How does a small helical protein cover a surface where greasy side chains, open backbone groups and charges of both signs lie side by side? That is the problem posed by this site on an archaeal PRC-barrel domain-containing protein.

The target sequence: MASFSSEFLKRPVVDTNGELFGLLEEIIIDTKSGQLVELLVDVSKEIDPSKLPWPMADGLCRVPAQEVSRIADRIHLSR

The starting minibinder, 77 residues long: SEFVRRFEKIVKKFAKEPESKEVFREAIDLIVEGIEEGYIRDPRIRKALDKAMRKYLSEGNYKAFKNFADNFVRLFQ

Folding the sequences together gives this model.
Amino acid sequence: MASFSSEFLKRPVVDTNGELFGLLEEIIIDTKSGQLVELLVDVSKEIDPSKLPWPMADGLCRVPAQEVSRIADRIHLSR
Amino acid sequence: SEFVRRFEKIVKKFAKEPESKEVFREAIDLIVEGIEEGYIRDPRIRKALDKAMRKYLSEGNYKAFKNFADNFVRLFQ
């Protein structure tokens, strides 16, 4: 049996300056359309969540998928 | 071929539970592996993957799953 170790779900999320925003915890998908909707990000403790432009739920930041500019070894936000 | 076999298994799970978060998570992991290992660049593999999706999925589920996969691959561009 293969162990599911999701390297993608542990991927760092960084802002346009390359600074750590947080770690990807979950992906929200609209199953009817197949569209990526949101990333749920465990935000770095150095960041004040009250200053983020996106809402928090259950300790995770709900980042709209359109805020992702590209994915490589890290998930890069457009801001 | 092993990559195609693993993909087909996920497609079968999707056919049974098309709204399963766990199935989408498994699919993401395999797609990322396929991109990083270069399998997705091989048109023969892409054709086999499409054939697997068409074999097991209704038209609506095929469109949703393919759209999800295509959008995900695009982000790695």

Every structure and binding effect described here is a computational prediction, not a measurement. Each step makes mutations in the binder and compares the variant with the reference, the best design so far.

If the Arg25→Asn variant were built, would it bind better than the starting design? Probably not; the two are predicted to be about even. Arg25, on helix 2, forms a salt bridge with target Glu26 and touches Leu9, whereas asparagine rests on target Phe4. The bridge seems dispensable here, but the reference stays as it is.

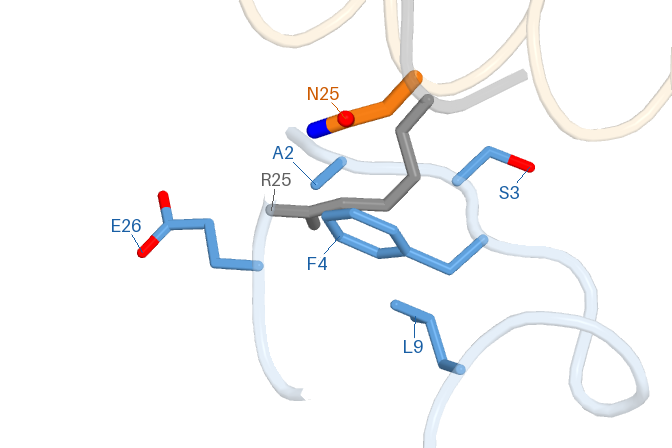
Arg25→Asn near target Phe4, Leu9 and Glu26, with the old side chain gray, the new one orange and target residues blue. Only one of the repeated predictions is pictured each time, with dashes for its possible hydrogen bonds; the discussion ignores those that don't recur across predictions.

Is the Ile28→Met + Ala64→Glu variant a weaker or stronger partner? Weaker, by prediction. Ile28 on helix 2 sits against target Phe8 and Ile27, and Ala64 on helix 4 skims the target's Thr31–Gly34 stretch. The variant has no reliable bound structure, so its contacts cannot show which mutation is responsible.

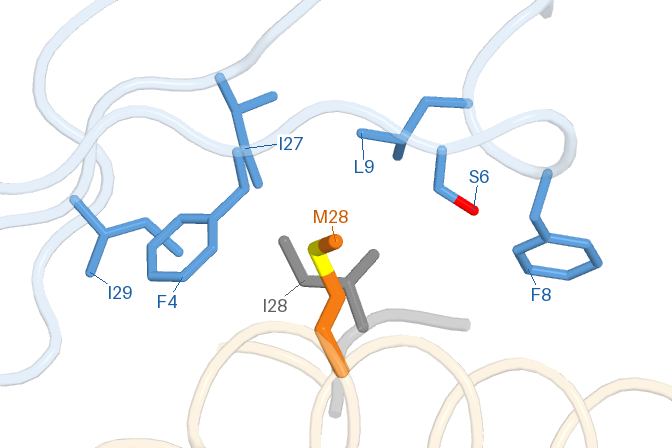
Ile28→Met among target Phe8, Ile27 and Ile29.

Is binding gained or reduced with Phe68→Leu? Gained, in the model, and this becomes the reference. On helix 4, leucine keeps phenylalanine's contact with target Ile29 but gives up its packing and backbone hydrogen bond with Gly34. Binder Ile28 now reaches target Ile29, while binder Phe72 leaves target Leu36. A smaller hydrophobic side chain may let its neighbours settle more comfortably.

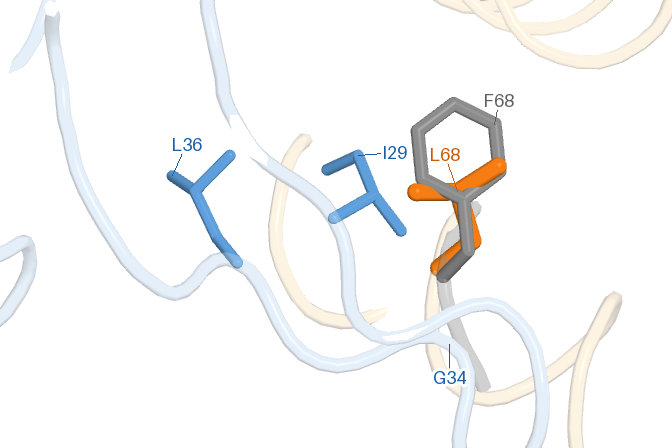
Phe68→Leu beside target Ile29, Gly34 and Leu36.

How does Phe72→Leu + Leu75→Met affect the thermodynamic favourability of binding? It is predicted to go down. Both positions lie on helix 4. Position 72 loses target Phe8 and finds no lasting replacement. Met75 touches target Leu36 and Ile71, but lacks leucine's contact with Val68 and backbone hydrogen bond to Ile71. Either mutation could account for the decline.

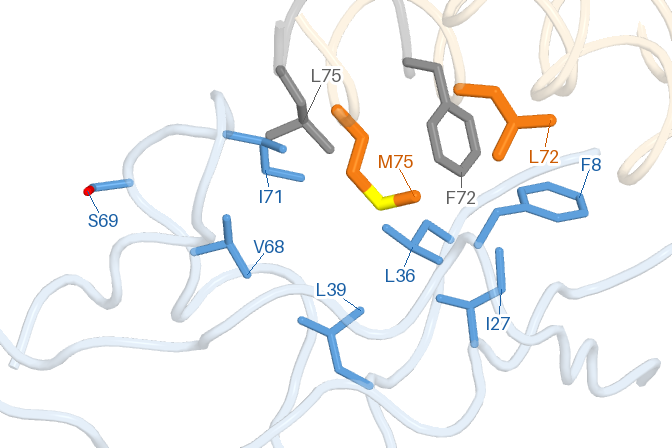
Phe72→Leu + Leu75→Met with target Phe8, Leu36, Val68 and Ile71.

How does Ala64→Ile + Phe72→Tyr rate as a modification? Harmful to binding, the prediction says. Ile64 presses on target Lys32 and Ser33, which alanine only brushes. Tyr72 loses the ring's contact with target Phe8, and binder Ile28 parts from target Ile27. Crowding at the loop and a hydroxyl in greasy surroundings are both plausible costs.

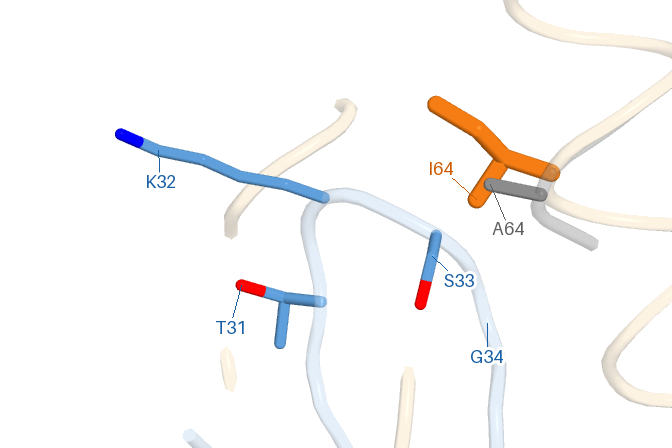
Ala64→Ile beside target Thr31, Lys32, Ser33 and Gly34.

Does Glu19→Lys + Glu36→Lys compromise binding relative to the reference? Yes, severely, as modelled. Glu19, in a binder loop, lies near target Thr31 and Lys32, and Glu36 on helix 2 makes a salt bridge with target Arg11. No dependable complex emerges for the variant, perhaps because both lysines would face positive charges.

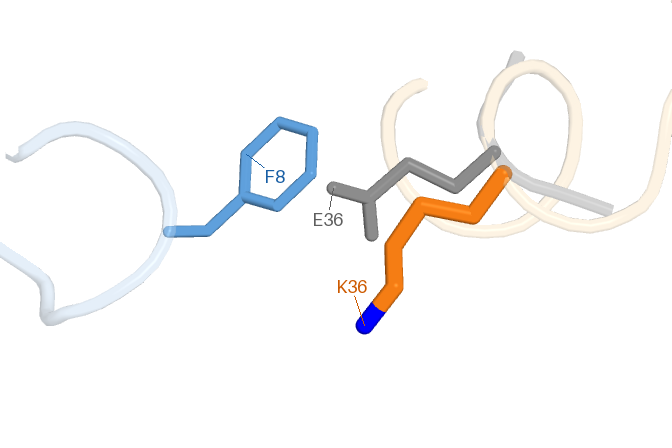
Glu36→Lys with target Phe8, the reference binder overlaid on the variant's pose.

Would a binder built with Asn67→His + Phe72→Gly beat the reference? Probably not; it is expected to fall far short. Asn67 on helix 4 hydrogen-bonds to target Gln35 and the Ser33 backbone, and binder Phe72 leans on target Phe8. The variant's placement is uncertain. Glycine removes the ring and tends to destabilize helices, though histidine may also disturb the hydrogen bonds.

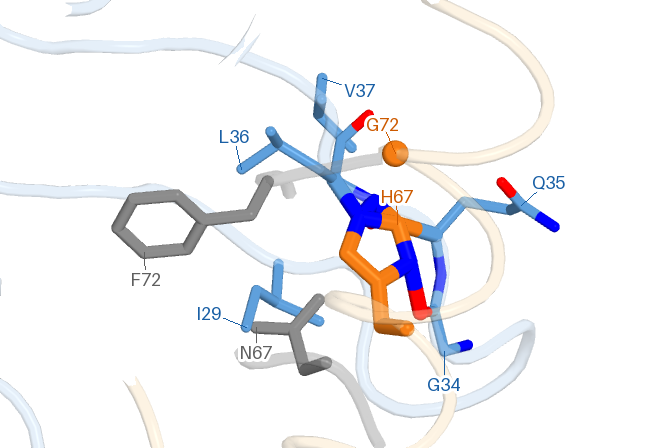
Asn67→His + Phe72→Gly near target Gly34, Gln35 and Leu36, the reference binder overlaid on the variant's pose.

Does Val32→Lys + Asn71→Ile make a weaker or stronger partner? Much weaker, the computation suggests. Val32 on helix 2 contacts target Phe8, while Asn71 on helix 4 grazes target Gly34, Gln35 and Leu36. The new contacts cannot be trusted, but a charge beside an aromatic ring and a hydrocarbon beside polar groups could both be poor matches.

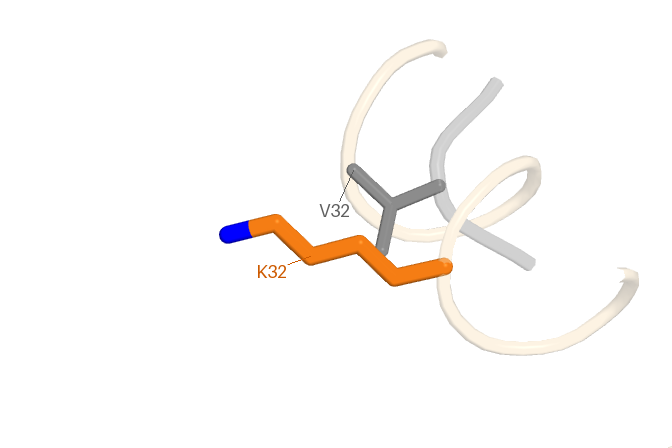
Val32→Lys, the reference binder overlaid on the variant's pose, with no target residue near enough to draw.

With Ile28→Val + Phe72→Val, is binding gained or reduced? Predicted binding is reduced. Position 28 lets go of target Ile27 and Ile29, and position 72 of target Phe8, probably because valine is too short. The binder shifts, picking up target Ala2 and Lys32 but losing its salt bridge to Arg11 and backbone hydrogen bond to Ile71.

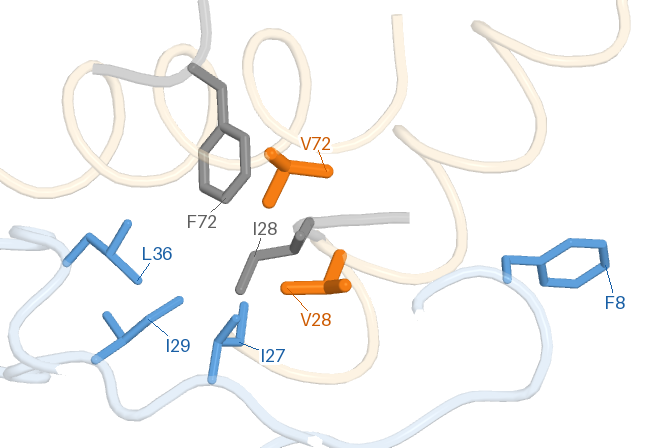
Ile28→Val + Phe72→Val with target Phe8, Ile27, Ile29 and Leu36.

What does Phe76→Ala do to the favourability of binding? It lowers it, by computation. Phe76, at the end of helix 4, lies against target Ile71, which alanine scarcely reaches. Binder Ile28 also loses target Ile27. This end of the helix appears to need a sizeable side chain.

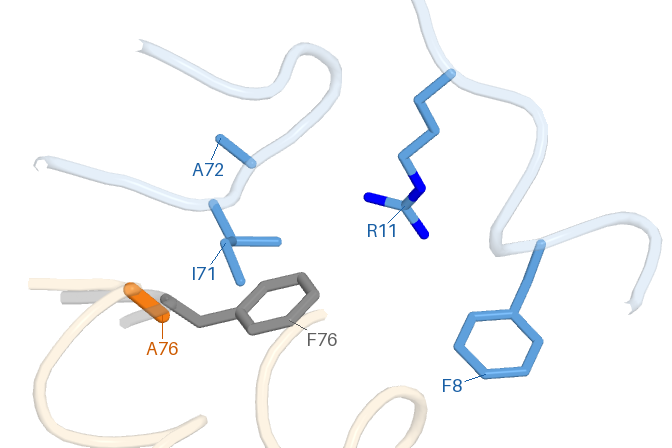
Phe76→Ala near target Phe8, Arg11 and Ile71.

How should Ile28→Trp + Glu33→Ile be rated? Very harmful to predicted binding. In the reference, these helix 2 residues meet the target at Ile27 and Ile29, and at Phe4, respectively. The variant cannot be placed with confidence. Tryptophan may be too bulky for position 28, although its effect is not separable from that of Ile33.

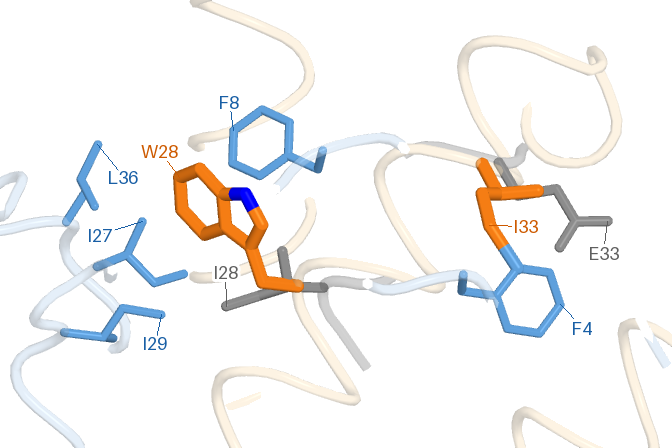
Ile28→Trp + Glu33→Ile with target Phe4, Phe8, Ile27 and Ile29.

Does Phe24→Ile + Phe76→Met compromise binding? No, it is a large predicted improvement, and both mutations join Leu68 in the reference. Ile24 on helix 2 only brushes target Ile29 and Thr31, where phenylalanine packs, and Met76 keeps target Ile71. Binder Lys21, Arg25 and Asn67 gain contacts with target Glu26, Leu9 and Gly34, respectively. Less bulk may let the helices seat better, but neither mutation can be credited alone.

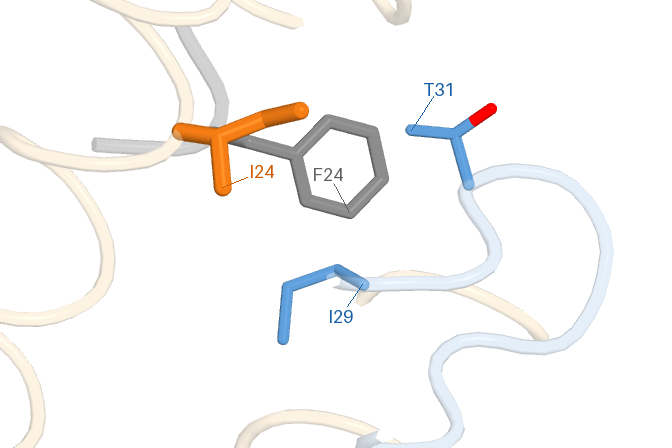
Phe24→Ile beside target Ile29 and Thr31.

Is the Ile24→Arg + Asn71→Ser variant a weaker or stronger partner? Weaker, as modelled. Arg24 adds a salt bridge to target Glu26 and firmer contact with Ile29. Ser71 still touches target Leu36, but lacks the hydrogen bonds that Asn71 makes in this reference to Gln35 and the Gly34 backbone. Binder Leu68 also loses target Gly34. These losses may outweigh the new bridge.

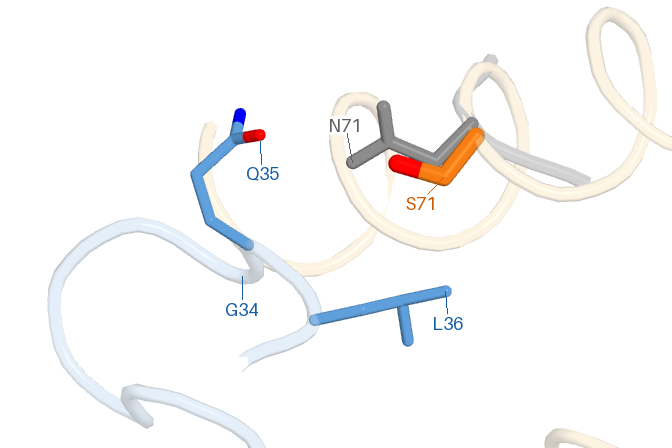
Asn71→Ser beside target Gly34, Gln35 and Leu36.

Is binding gained or reduced with Glu33→Phe + Lys63→Ser? Sharply reduced, the model says. Glu33 rests on target Phe4, and Lys63 on helix 4 hardly reaches target Ser33. The variant yields no trustworthy arrangement, and these modest contacts do not explain so large a drop.

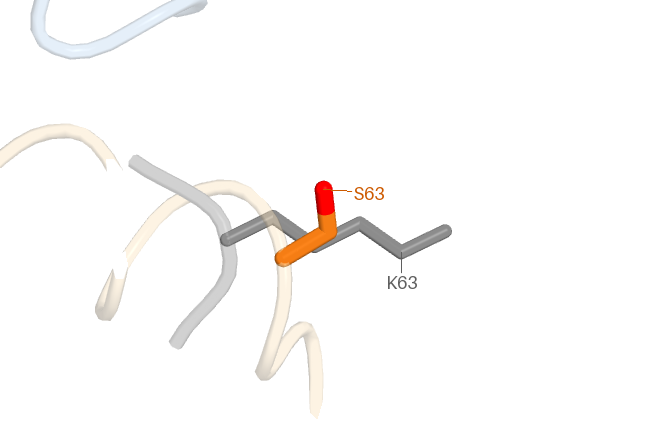
Lys63→Ser, with no target residue close enough to show.

How is the favourability of binding affected by Arg6→Ala? It is predicted to be essentially unaffected, and the reference keeps arginine. Neither side chain at this helix 1 position holds on to the target. Binder Lys21 loses target Glu26, apparently at little cost.

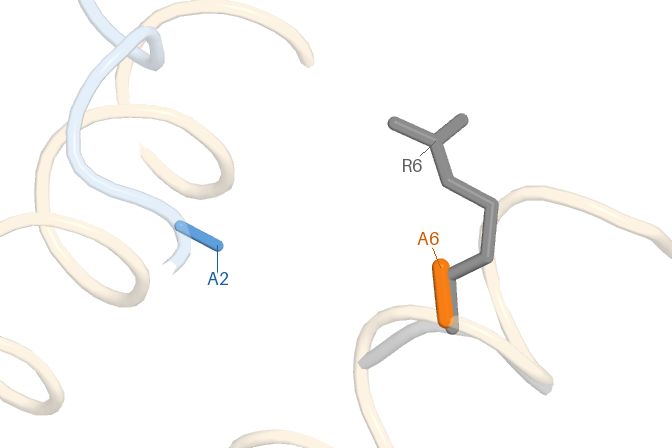
Arg6→Ala with target Ala2.

How does Ala64→Leu rate as a change to binding? Very harmful, according to the prediction. Leucine packs against target Thr31, Lys32 and Gly34, which alanine merely skims. Meanwhile, target Gly34 loses its contact with binder Leu68 and its hydrogen bond from binder Asn71, and binder Lys21 leaves target Glu26. The added bulk seems to prop helix 4 away from the target.

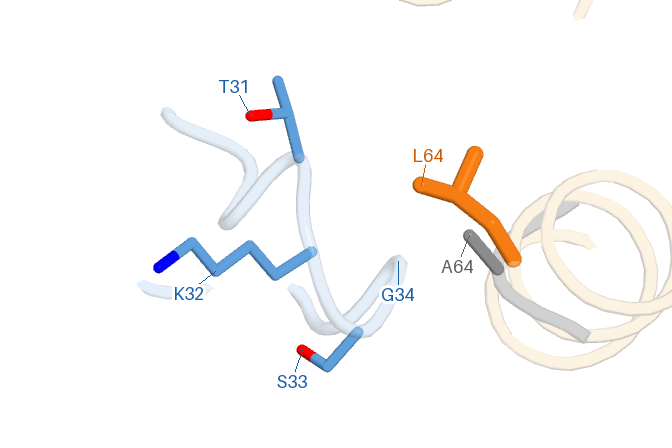
Ala64→Leu beside target Thr31, Lys32, Ser33 and Gly34.

Is binding compromised by Asp29→Leu + Met76→Trp? No, it is predicted to improve, and the reference takes both mutations. On helix 2, Leu29 lies against target Phe8 and Leu9, where aspartate makes only glancing contact with the target. Trp76 keeps target Ile71 and adds Phe8. Binder Ile24 settles onto target Ile29 and Thr31, though some contacts lapse, including binder Asn71's hydrogen bond to target Gln35. Fuller burial of Phe8 is a likely reason, and either mutation could contribute.

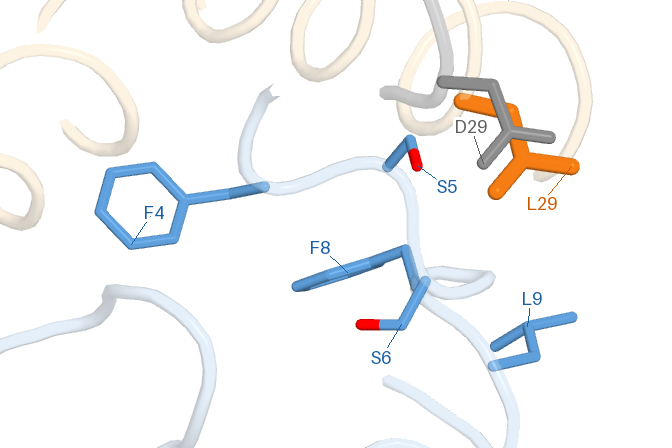
Asp29→Leu near target Phe4, Ser6, Phe8 and Leu9.

Assuming the Arg25→Ile + Phe72→Ile variant were built, would it beat the reference? Probably not; its computed binding is far poorer. Arg25 pairs with target Glu26, and Phe72 here nestles among target Phe8, Ile27 and Leu36. No credible bound structure is found for the variant. Since position 25 tolerates asparagine in the starting design, suspicion falls on the missing ring, although Ile25 is never tested alone.

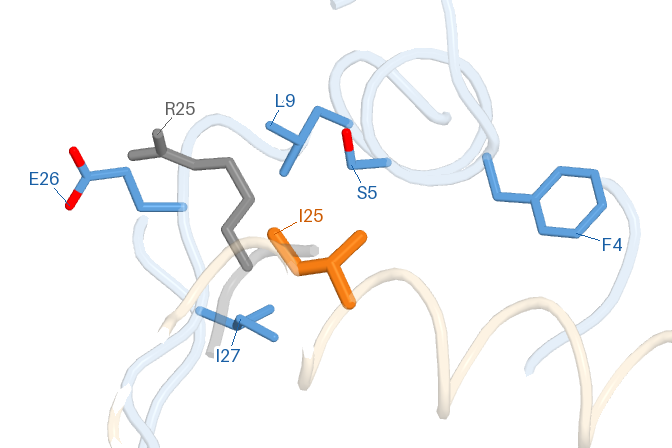
Arg25→Ile near target Phe4, Leu9 and Glu26.

The best design overall carries Phe24→Ile + Asp29→Leu + Phe68→Leu + Phe76→Trp, and is predicted to bind far better than the start.

Its sequence: SEFVRRFEKIVKKFAKEPESKEVIREAILLIVEGIEEGYIRDPRIRKALDKAMRKYLSEGNYKAFKNLADNFVRLWQ

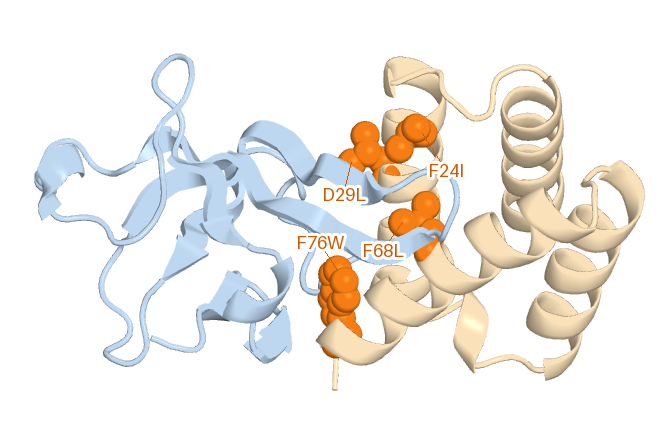
The whole final complex, with the target pale blue, the binder pale orange and side chains that differ from the start as orange spheres.

What, then, does this target want? The predictions favour a hydrophobic face on helices 2 and 4, fitted to target Phe8, Leu9, Ile27, Ile29, Leu36 and Ile71. At its centre they favour keeping binder Ile28 and Phe72, since every replacement fares worse, although always alongside another mutation. Binder Val32 and Leu75 extend this face. Near target Ile29, medium aliphatic side chains appear to suit better than rings: leucine at binder position 68 and, on paired evidence, isoleucine at 24. Position 76 favours a large hydrophobic residue, and the best combination seen is Trp76 with Leu29, both reaching target Phe8.

Around that face, the favoured design keeps polar partners: binder Asn67 and Asn71 for the backbone of target Ser33 and Gly34, binder Glu36 for target Arg11, and binder Glu19 for target Thr31. The predictions argue against enlarging binder Ala64, stripping bulk from positions 72 or 76, or turning both of those glutamates into lysines. A larger side chain seems worthwhile only where it has room and leaves the backbone hydrogen bonds intact.